# Side chains at the interface: a minibinder against a nucleotidyltransferase domain

The binder covered a surface made mostly of loops on its target, a bacterial nucleotidyltransferase domain-containing protein. One loop offered two serines flanked by charged residues. Another ran from the acidic end of a helix to a proline and two aromatic rings, and a helix near the N-terminus lay at the edge of the site.

Target sequence: MIGLSQKELEILKEVFKKFDNIKEVILFGSRALGKHRPSSDIDLAIKGNVDINTLSKLKFTLEEDTNLPYFFDVVIYDNLDNLELKKHIDEFGKRIL

Starting minibinder, 92 residues: SEAEKAYRKAYEEGKDFDSAEEFRALMKEKFPKPMEEVEKEAEAIVKKKGLSREEKAEALQDLKKRARESGVRYLFYALAIANPEVHDILVQ

Folding the sequences together gives this model.
């Protein structure tokens, strides 16, 4: 379980759909591992024709233009230099878009 | 602000609690006055007579925005995560 209700997940998906250039969104981190706490951040990796502007707009929308009471940590998968993080996302990530 | 930095630090430390209510109680113990203010405002919204559930949700979303602007967002999130009535109305 990732610690988000079906309604909360629907809210996330509606936000992602506003970004034509985002092709995949992968939840990772503690929520993907089932090791999260109620207040854990929502860690997201995005793939597609995306850049830092897309990341900034997505994070702002998620945190400011939804009624979700969570902080988000958003990364661009293809820009990651941390091989350990990439392996984590590949192995344990849960695709939500 | 220095107050917001303190709230953030406590919020990050509170991620070690398995129970959302224990986390909320810690935040209230550390920051009783600002936590009380956030809780009173949220309670006033959820208990207000004459508001539909949708109107209460809109008011809670506005409170979330104001909490960010006032630097108490970490306190509001601790409340919202731990209080089922606030949470369910907010994210409906």
């Amino acid at each position: 379980m990732i610690g988000l209700s079906q309604k909360e997940l629907e809210i996330l998906k509606e936000v992602f759909k506003k970004f034509d250039n985002i092709k995949e969104v992968i939840l990772f981190g503690s929520r993907a591992l089932g090791k999260h706490r109620p207040s854990s951040d929502i860690d997201l990796a995005i793939k597609g024709n995306v850049d830092i502007n897309t990341l900034s707009k997505l994070k702002f929308t998620l945190e400011e233009d939804t009624n979700l009471p969570y902080f988000f940590d958003v990364v661009i998968y293809d820009n990651l230099d941390n091989l350990e993080l990439k392996k984590h996302i590949d192995e344990f990530g849960k695709r939500i878009l | 602000s220095e107050a917001e930095k303190a709230y953030r630090k406590a919020y990050e430390e509170g991620k070690d609690f398995d129970s959302a209510e224990e986390f909320r109680a810690l935040m209230k113990e550390k920051f009783p006055k600002p936590m009380e203010e956030v809780e009173k405002e949220a309670e006033a919204i959820v208990k207000k007579k004459g508001l539909s559930r949708e109107e209460k949700a809109e008011a809670l979303q506005d409170l979330k925005k104001r909490a960010r602007e006032s630097g108490v967002r970490y306190l509001f999130y601790a409340l919202a995560i731990a209080n089922p009535e606030v949470h369910d109305i907010l994210v409906q």

All structures and outcomes described here were predicted by computation, and none was measured. Each candidate was made from the running best, initially the starting design, and compared with it. Changes always refer to binder residues.

## 1. Tyr11Pro/Phe17His

The Tyr11Pro/Phe17His variant's predicted affinity for the target decreased sharply. Binder Tyr11, in helix 1, had hydrogen-bonded to the backbone of target Ser39 and rested against Ser39 and Phe71, whereas binder Phe17 only grazed the target. The variant could not be placed reliably. Proline may have disrupted the helix as well as removing the ring, although neither change was tested alone.

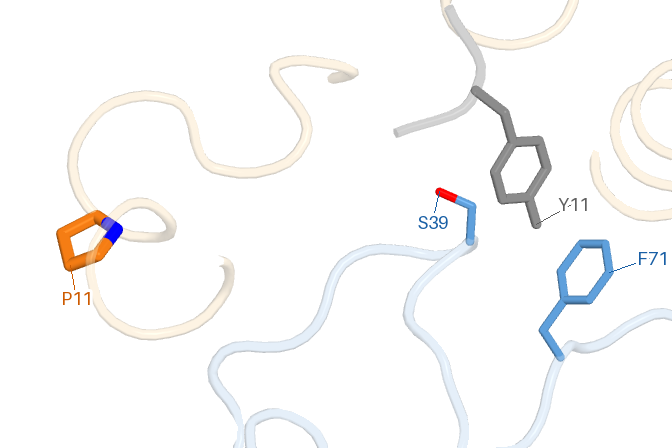
Tyr11Pro overlaid on the earlier pose, with the old side chain gray, the new one orange, and target Ser39 and Phe71 blue. Here and below, any dashes link polar atoms that lie close in one sampled model; the text goes by what most predictions agree on, which may be fewer bonds.

## 2. Tyr77Ala/Leu90Lys

Predicted affinity after Tyr77Ala/Leu90Lys stood far below that of the running best. Binder Tyr77, in helix 5, had covered target Pro69, Tyr70 and Phe71, while Leu90, in helix 6, lay against target Asn67 and Pro69. No convincing complex emerged. Removing a ring and adding a charge beside the same nonpolar patch may both have been costly.

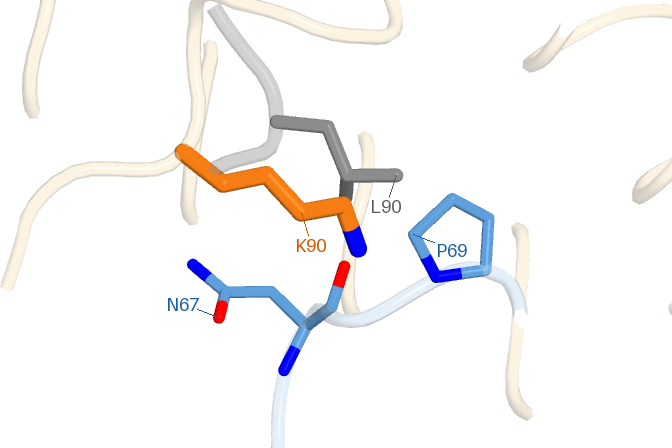
Leu90Lys overlaid on the earlier pose, beside target Asn67 and Pro69.

## 3. Arg73Tyr/Leu90Gly

With Arg73Tyr/Leu90Gly, binding was expected to be much poorer. Binder Arg73, in helix 5, had formed a salt bridge with target Glu64 and leaned on Phe71. The variant's placement was uncertain, but tyrosine could not have supplied that charge, and glycine left no side chain to replace the leucine's packing.

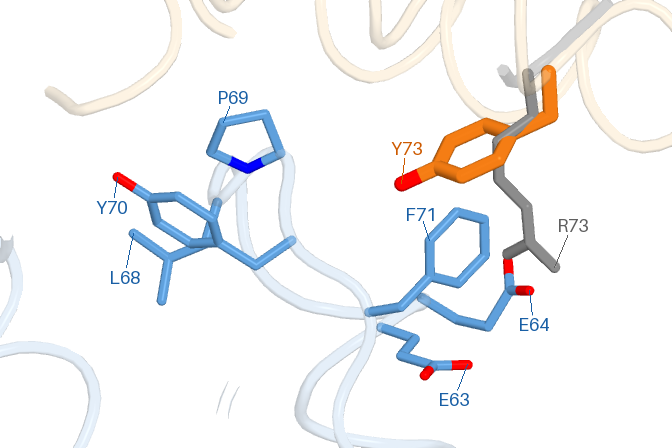
Arg73Tyr among target residues including Glu63, Glu64 and Phe71.

## 4. Phe23Leu/Tyr77Asn

The Phe23Leu/Tyr77Asn variant's predicted affinity increased greatly, and it became the running best. Binder Asn77 gave up the tyrosine's contact with target Tyr70, stayed against Pro69 and Phe71, and hydrogen-bonded to the Pro69 backbone. In helix 2, Leu23 only brushed target Ser39, where phenylalanine had packed.

Binder Ile81 and His87 also reached target Pro69, and binder Lys15 settled against target Asp41, although binder Ala20 left target Pro38. Smaller side chains may have allowed a closer fit, but the credit belonged to the pair.

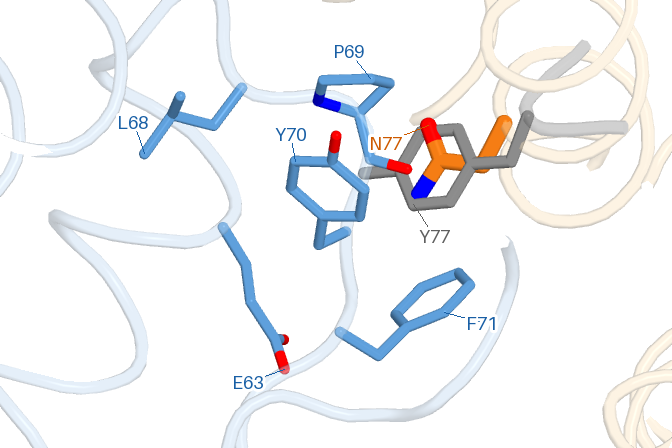
Tyr77Asn with target Glu63, Leu68, Pro69, Tyr70 and Phe71.

## 5. His87Gln/Val91Tyr

Modelled affinity after His87Gln/Val91Tyr fell far below that of the running best. In helix 6, His87 had hydrogen-bonded to target Glu8 and Tyr70, whereas glutamine found no lasting partner. Binder Tyr91 kept the valine's contacts with target Glu8 and Leu68, exchanged Asn67 for Pro69, and bonded through its backbone to target Lys7. These contacts apparently did not make up for the histidine's.

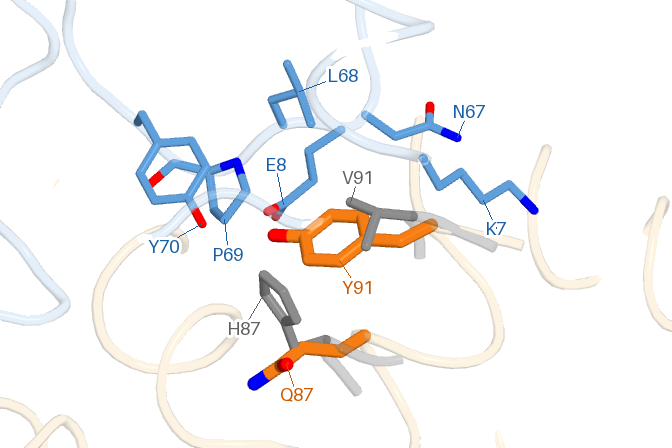
His87Gln/Val91Tyr among target residues including Lys7, Glu8 and Tyr70.

## 6. Asp16Asn/Asp18Met

With Asp16Asn/Asp18Met, binding was predicted to be better, and both changes were carried forward. In the loop after helix 1, Asp16 had scarcely reached target Arg37, whereas Asn16 hydrogen-bonded to target Ser40. Met18 surrendered the aspartate's salt bridge with target Arg37, and binder Ala20 returned to target Pro38. The new bond, or less negative charge near target Asp41, may have outweighed the lost bridge.

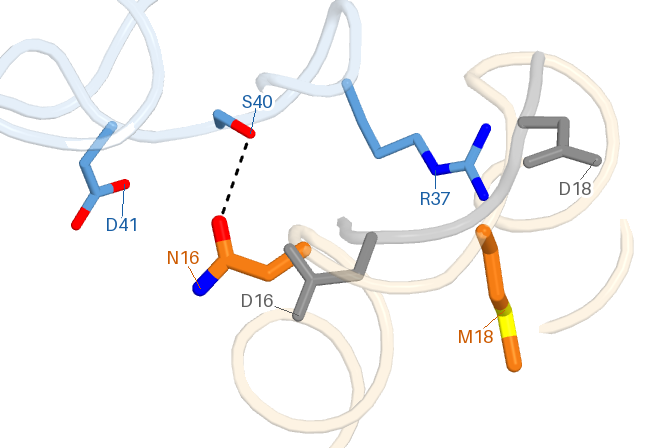
Asp16Asn/Asp18Met with target Arg37, Ser40 and Asp41.

## 7. Tyr74Phe/Leu90Tyr

The Tyr74Phe/Leu90Tyr variant's computed affinity dropped steeply. In helix 5, Phe74 met target Phe71 as the tyrosine had. Binder Tyr90 retained the leucine's contacts, adding target Leu68 and a hydrogen bond to the Thr66 backbone. Elsewhere the changes were mixed, with binder Asn16 and Asn77 losing contacts while Gln61 and Arg73 gained them. The contacts did not readily explain so large a decline.

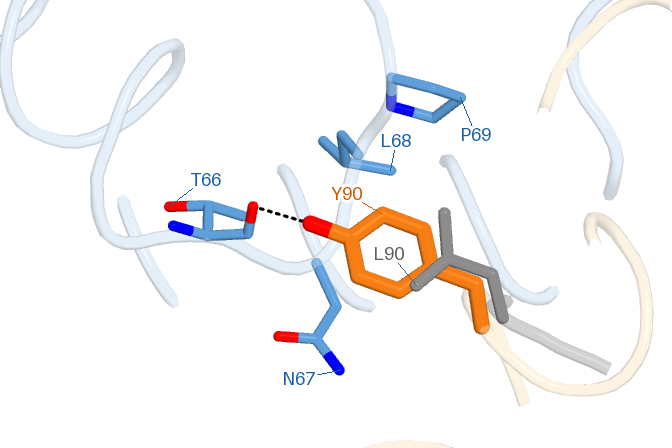
Leu90Tyr with target Thr66, Asn67, Leu68 and Pro69.

## 8. Lys64Glu/Asn77Asp

Predicted affinity after Lys64Glu/Asn77Asp lay far beneath that of the running best. Binder Lys64, in helix 4, had hydrogen-bonded to the backbone of target Glu63, Thr66 and Leu68, while binder Asn77 lay against target Pro69 and Phe71. No reliable binding arrangement was found. Carboxylates cannot donate hydrogen bonds to backbone carbonyls, and this acidic region probably repelled them.

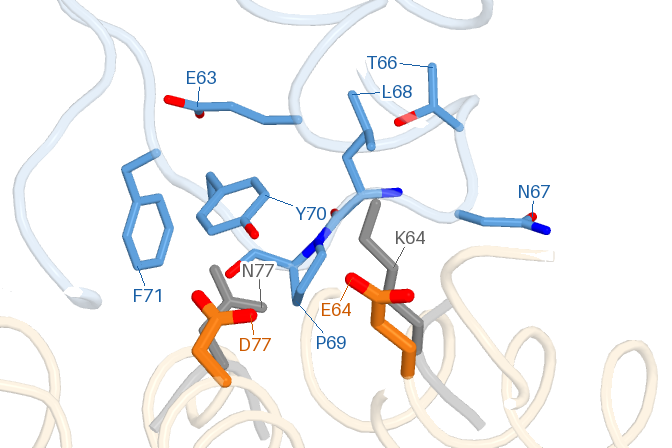
Lys64Glu/Asn77Asp overlaid on the earlier pose, with target Glu63 and Thr66 through Phe71.

## 9. Ala20Gly/Asn77His

With Ala20Gly/Asn77His, binding was expected to be much weaker. In helix 2, glycine lost most of the alanine's contact with target Pro38. Binder His77 added target Tyr70 to the asparagine's partners, resembling the original tyrosine, while binder Leu90 slipped off target Pro69. A ring at position 77 may have hindered the fit, or glycine may have loosened its helix.

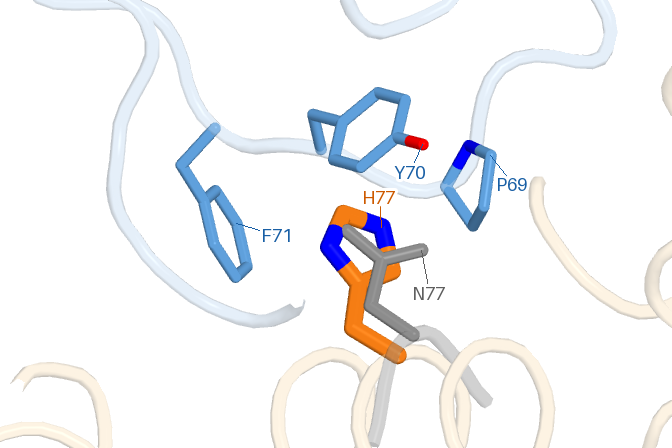
Asn77His with target Pro69, Tyr70 and Phe71.

## 10. Ala20Glu/Leu90Pro

The Ala20Glu/Leu90Pro variant's predicted affinity decreased greatly, and its position on the target was unresolved. Glutamate put a long, charged side chain where binder Ala20 had met target Pro38. Binder Leu90 had used its backbone to bond to target Asn67, so a proline distorting helix 6 could have disturbed that bond along with the packing.

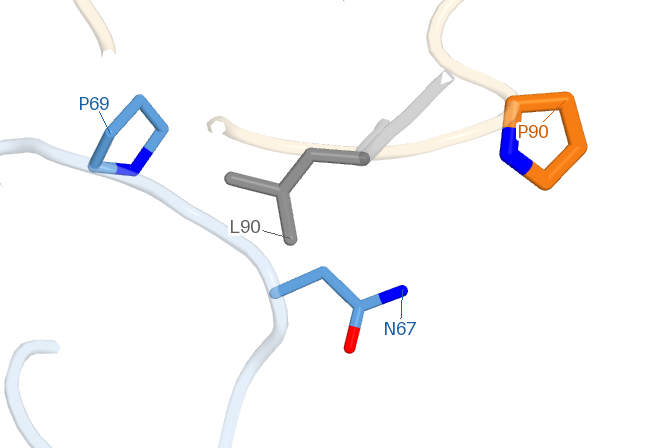
Leu90Pro overlaid on the earlier pose, beside target Asn67 and Pro69.

## 11. Gln61Tyr/Arg68Phe

Predicted affinity after Gln61Tyr/Arg68Phe stood above that of the running best, and this candidate took its place. Both changes lay in helix 4. Gln61 had hydrogen-bonded to target Asn67, whereas Tyr61 spread across target Asp65, Thr66 and Asn67. Phe68 covered target Glu63 as well as Glu64, the arginine's partner.

Binder Lys65 also gained a salt bridge with target Asp65 and a hydrogen bond to the Glu64 backbone. Even acidic residues offer carbon surfaces for packing, and the rings may have used these while helping to position the lysine.

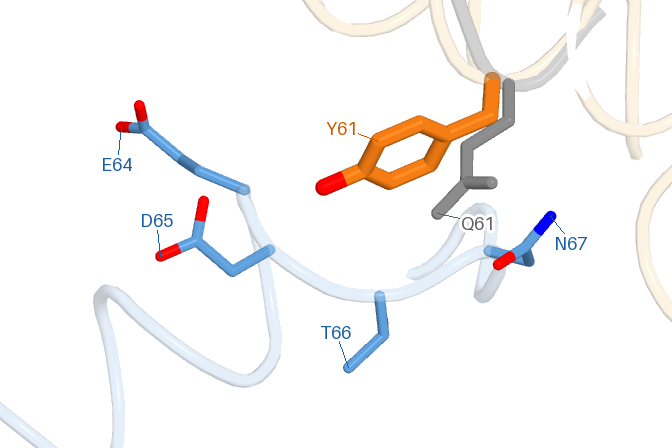
Gln61Tyr with target Glu64, Asp65, Thr66 and Asn67.

## 12. Phe68Arg/Asn77Lys

With Phe68Arg/Asn77Lys, binding was predicted to be far poorer. The changes removed the ring on target Glu63 and Glu64 and the amide bonded to the target's Pro69 backbone, and no dependable complex resulted. Because earlier designs had accommodated binder Arg68, suspicion fell mainly on the long, charged lysine beside target Pro69 and Phe71.

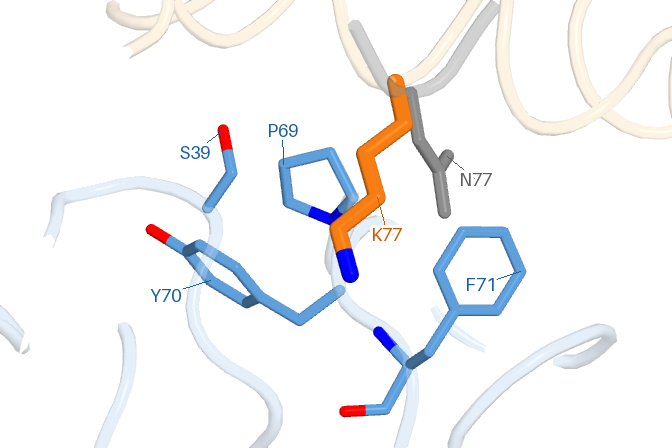
Asn77Lys overlaid on the earlier pose, with target Ser39, Pro69, Tyr70 and Phe71.

## 13. Ala57Ile/Tyr74Met

The Ala57Ile/Tyr74Met variant's modelled affinity fell sharply. Binder Ala57, in helix 4, had only skimmed target Asn67, while binder Tyr74 rested on target Phe71. The variant had no well-defined placement. Branched isoleucine may have crowded its surroundings, or flexible methionine may have been a poor substitute for a flat ring.

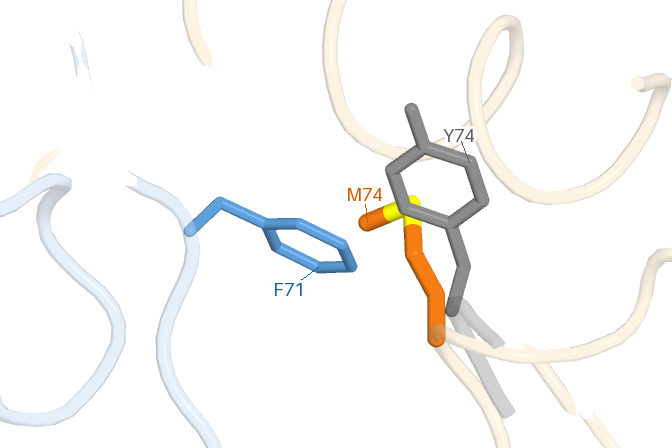
Tyr74Met overlaid on the earlier pose, beside target Phe71.

## 14. Lys15Leu/Tyr61Thr

Computed affinity after Lys15Leu/Tyr61Thr stood far below that of the running best. In helix 1, Leu15 touched target Ser39 and Ser40 but lacked the lysine's salt bridge to Asp41 and backbone bond to Ser40. Binder Thr61 reached only target Asn67, and binder Lys65 lost its bonds to target Glu64 and Asp65. The binder's hold on both loops appeared to suffer.

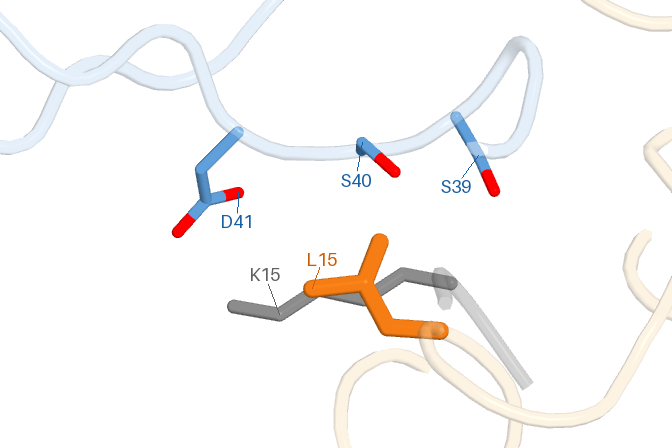
Lys15Leu with target Ser39, Ser40 and Asp41.

## 15. Arg73Met/Tyr74Lys

With Arg73Met/Tyr74Lys, binding was expected to be much poorer. Both original residues had pressed against target Phe71, and the arginine had paired with target Glu64. No trustworthy arrangement emerged. Moving the positive charge one residue along a helix turns it about 100 degrees, so lysine probably could not restore the bridge, and it also replaced a ring.

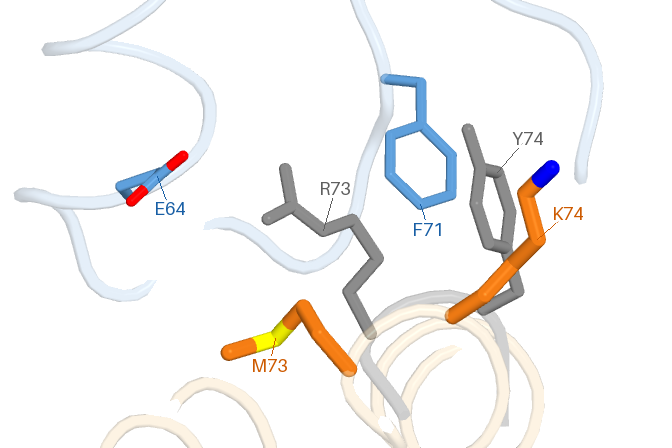
Arg73Met/Tyr74Lys overlaid on the earlier pose, with target Glu64 and Phe71.

## 16. Lys15Glu/Met18Lys

The Lys15Glu/Met18Lys variant's predicted affinity decreased. Binder Glu15 still touched target Ser39 and bonded to it through its own backbone, but put a negative charge near Asp41, formerly the lysine's partner. Binder Lys18, like methionine, hardly met target Arg37. Exchanging attraction for repulsion at position 15 was the simplest explanation.

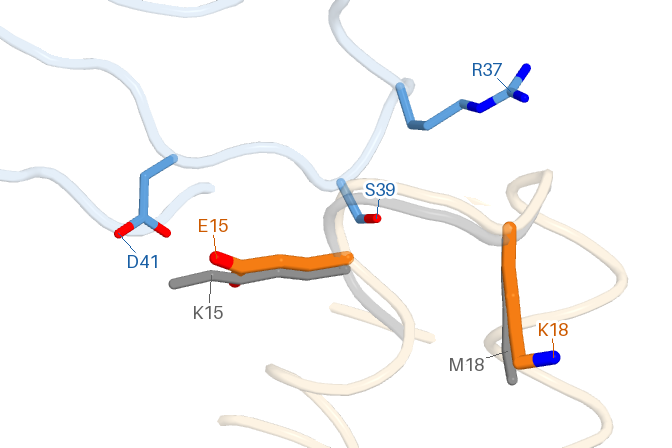
Lys15Glu/Met18Lys with target Arg37, Ser39 and Asp41.

## 17. Lys15His/Met18Asp

Modelled affinity after Lys15His/Met18Asp came out below that of the running best. Binder His15 hydrogen-bonded to the backbone of target Ser39 but made no salt bridge with Asp41. Binder Asp18 recovered its bridge to target Arg37, while binder Asn16 and Asn77 lost their hydrogen bonds. The restored bridge apparently could not offset these losses.

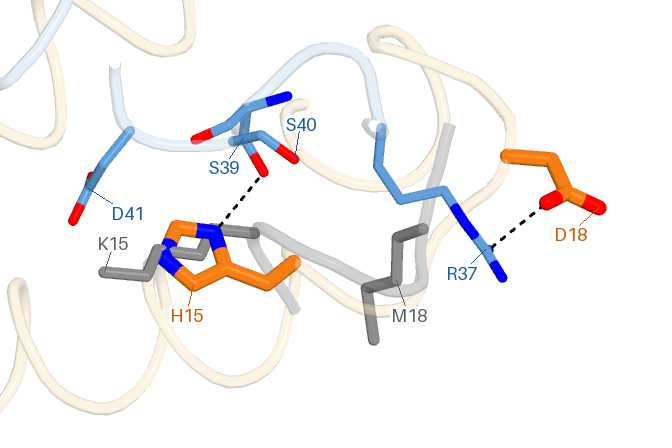
Lys15His/Met18Asp with target Arg37, Ser39, Ser40 and Asp41.

## 18. Tyr61Phe/Lys65Glu

With Tyr61Phe/Lys65Glu, binding was predicted to be much weaker. Binder Phe61 held none of the tyrosine's contacts steadily. Binder Glu65 lost the lysine's bonds and sat near the like charge of target Glu64, while binder Lys64 lost its bond to the backbone of target Leu68. Repulsion may have shifted helix 4, so the missing hydroxyl could not be judged separately.

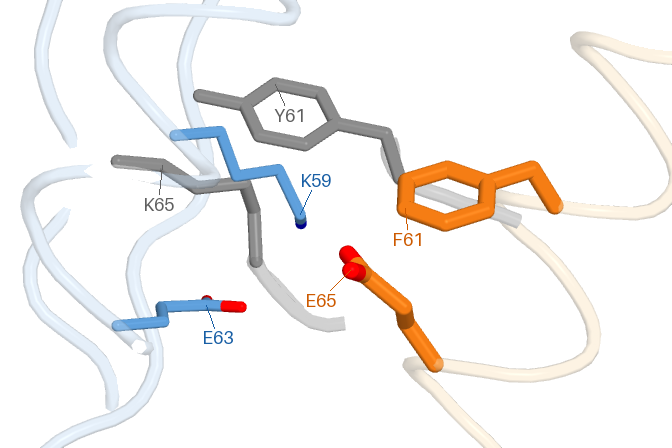
Tyr61Phe/Lys65Glu with the old binder overlaid on the new pose, near target Lys59 and Glu63.

## The best design and what the target favored

Candidate 11 was the best overall, carrying Asp16Asn/Asp18Met/Phe23Leu/Gln61Tyr/Arg68Phe/Tyr77Asn. It was predicted to bind far better than the starting design, and its interface was modelled with confidence.

Final sequence: SEAEKAYRKAYEEGKNFMSAEELRALMKEKFPKPMEEVEKEAEAIVKKKGLSREEKAEALYDLKKRAFESGVRYLFNALAIANPEVHDILVQ

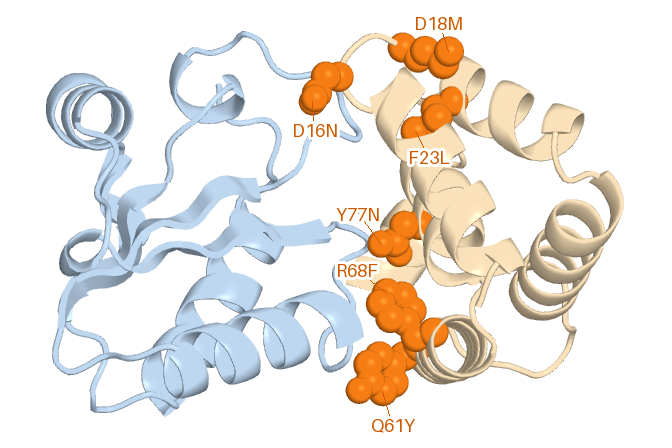
The whole final complex, with the target pale blue, the binder pale orange, and side chains that differ from the start as orange spheres.

Because changes came in pairs, preferences at single positions remained inferences. Along target Glu63 to Leu68, the predictions favored positive charges accompanied by aromatic packing. Binder Lys64 donated hydrogen bonds to the backbone, Lys65 and Arg73 formed salt bridges, and Tyr61 and Phe68 supplied broad surfaces.

Against target Pro69 to Phe71, they favored a small neutral amide at binder position 77, introduced together with Leu23, and packing from binder Tyr11, Tyr74, Ala80 and Ile81. In helix 6, they favored keeping His87 for its bonds to target Glu8 and Tyr70, along with aliphatic Leu90 and Val91. At the target's serine loop, the preferred binder residues were positive Lys15 opposite target Asp41, neutral Asn16 beside target Ser40, and small Ala20 against target Pro38. A salt bridge to target Arg37 was dispensable.

The predictions disfavored designs with acidic replacements for binder Lys15, Lys64 or Lys65, a ring or charge at position 77, or proline or glycine introduced into the contacting helices.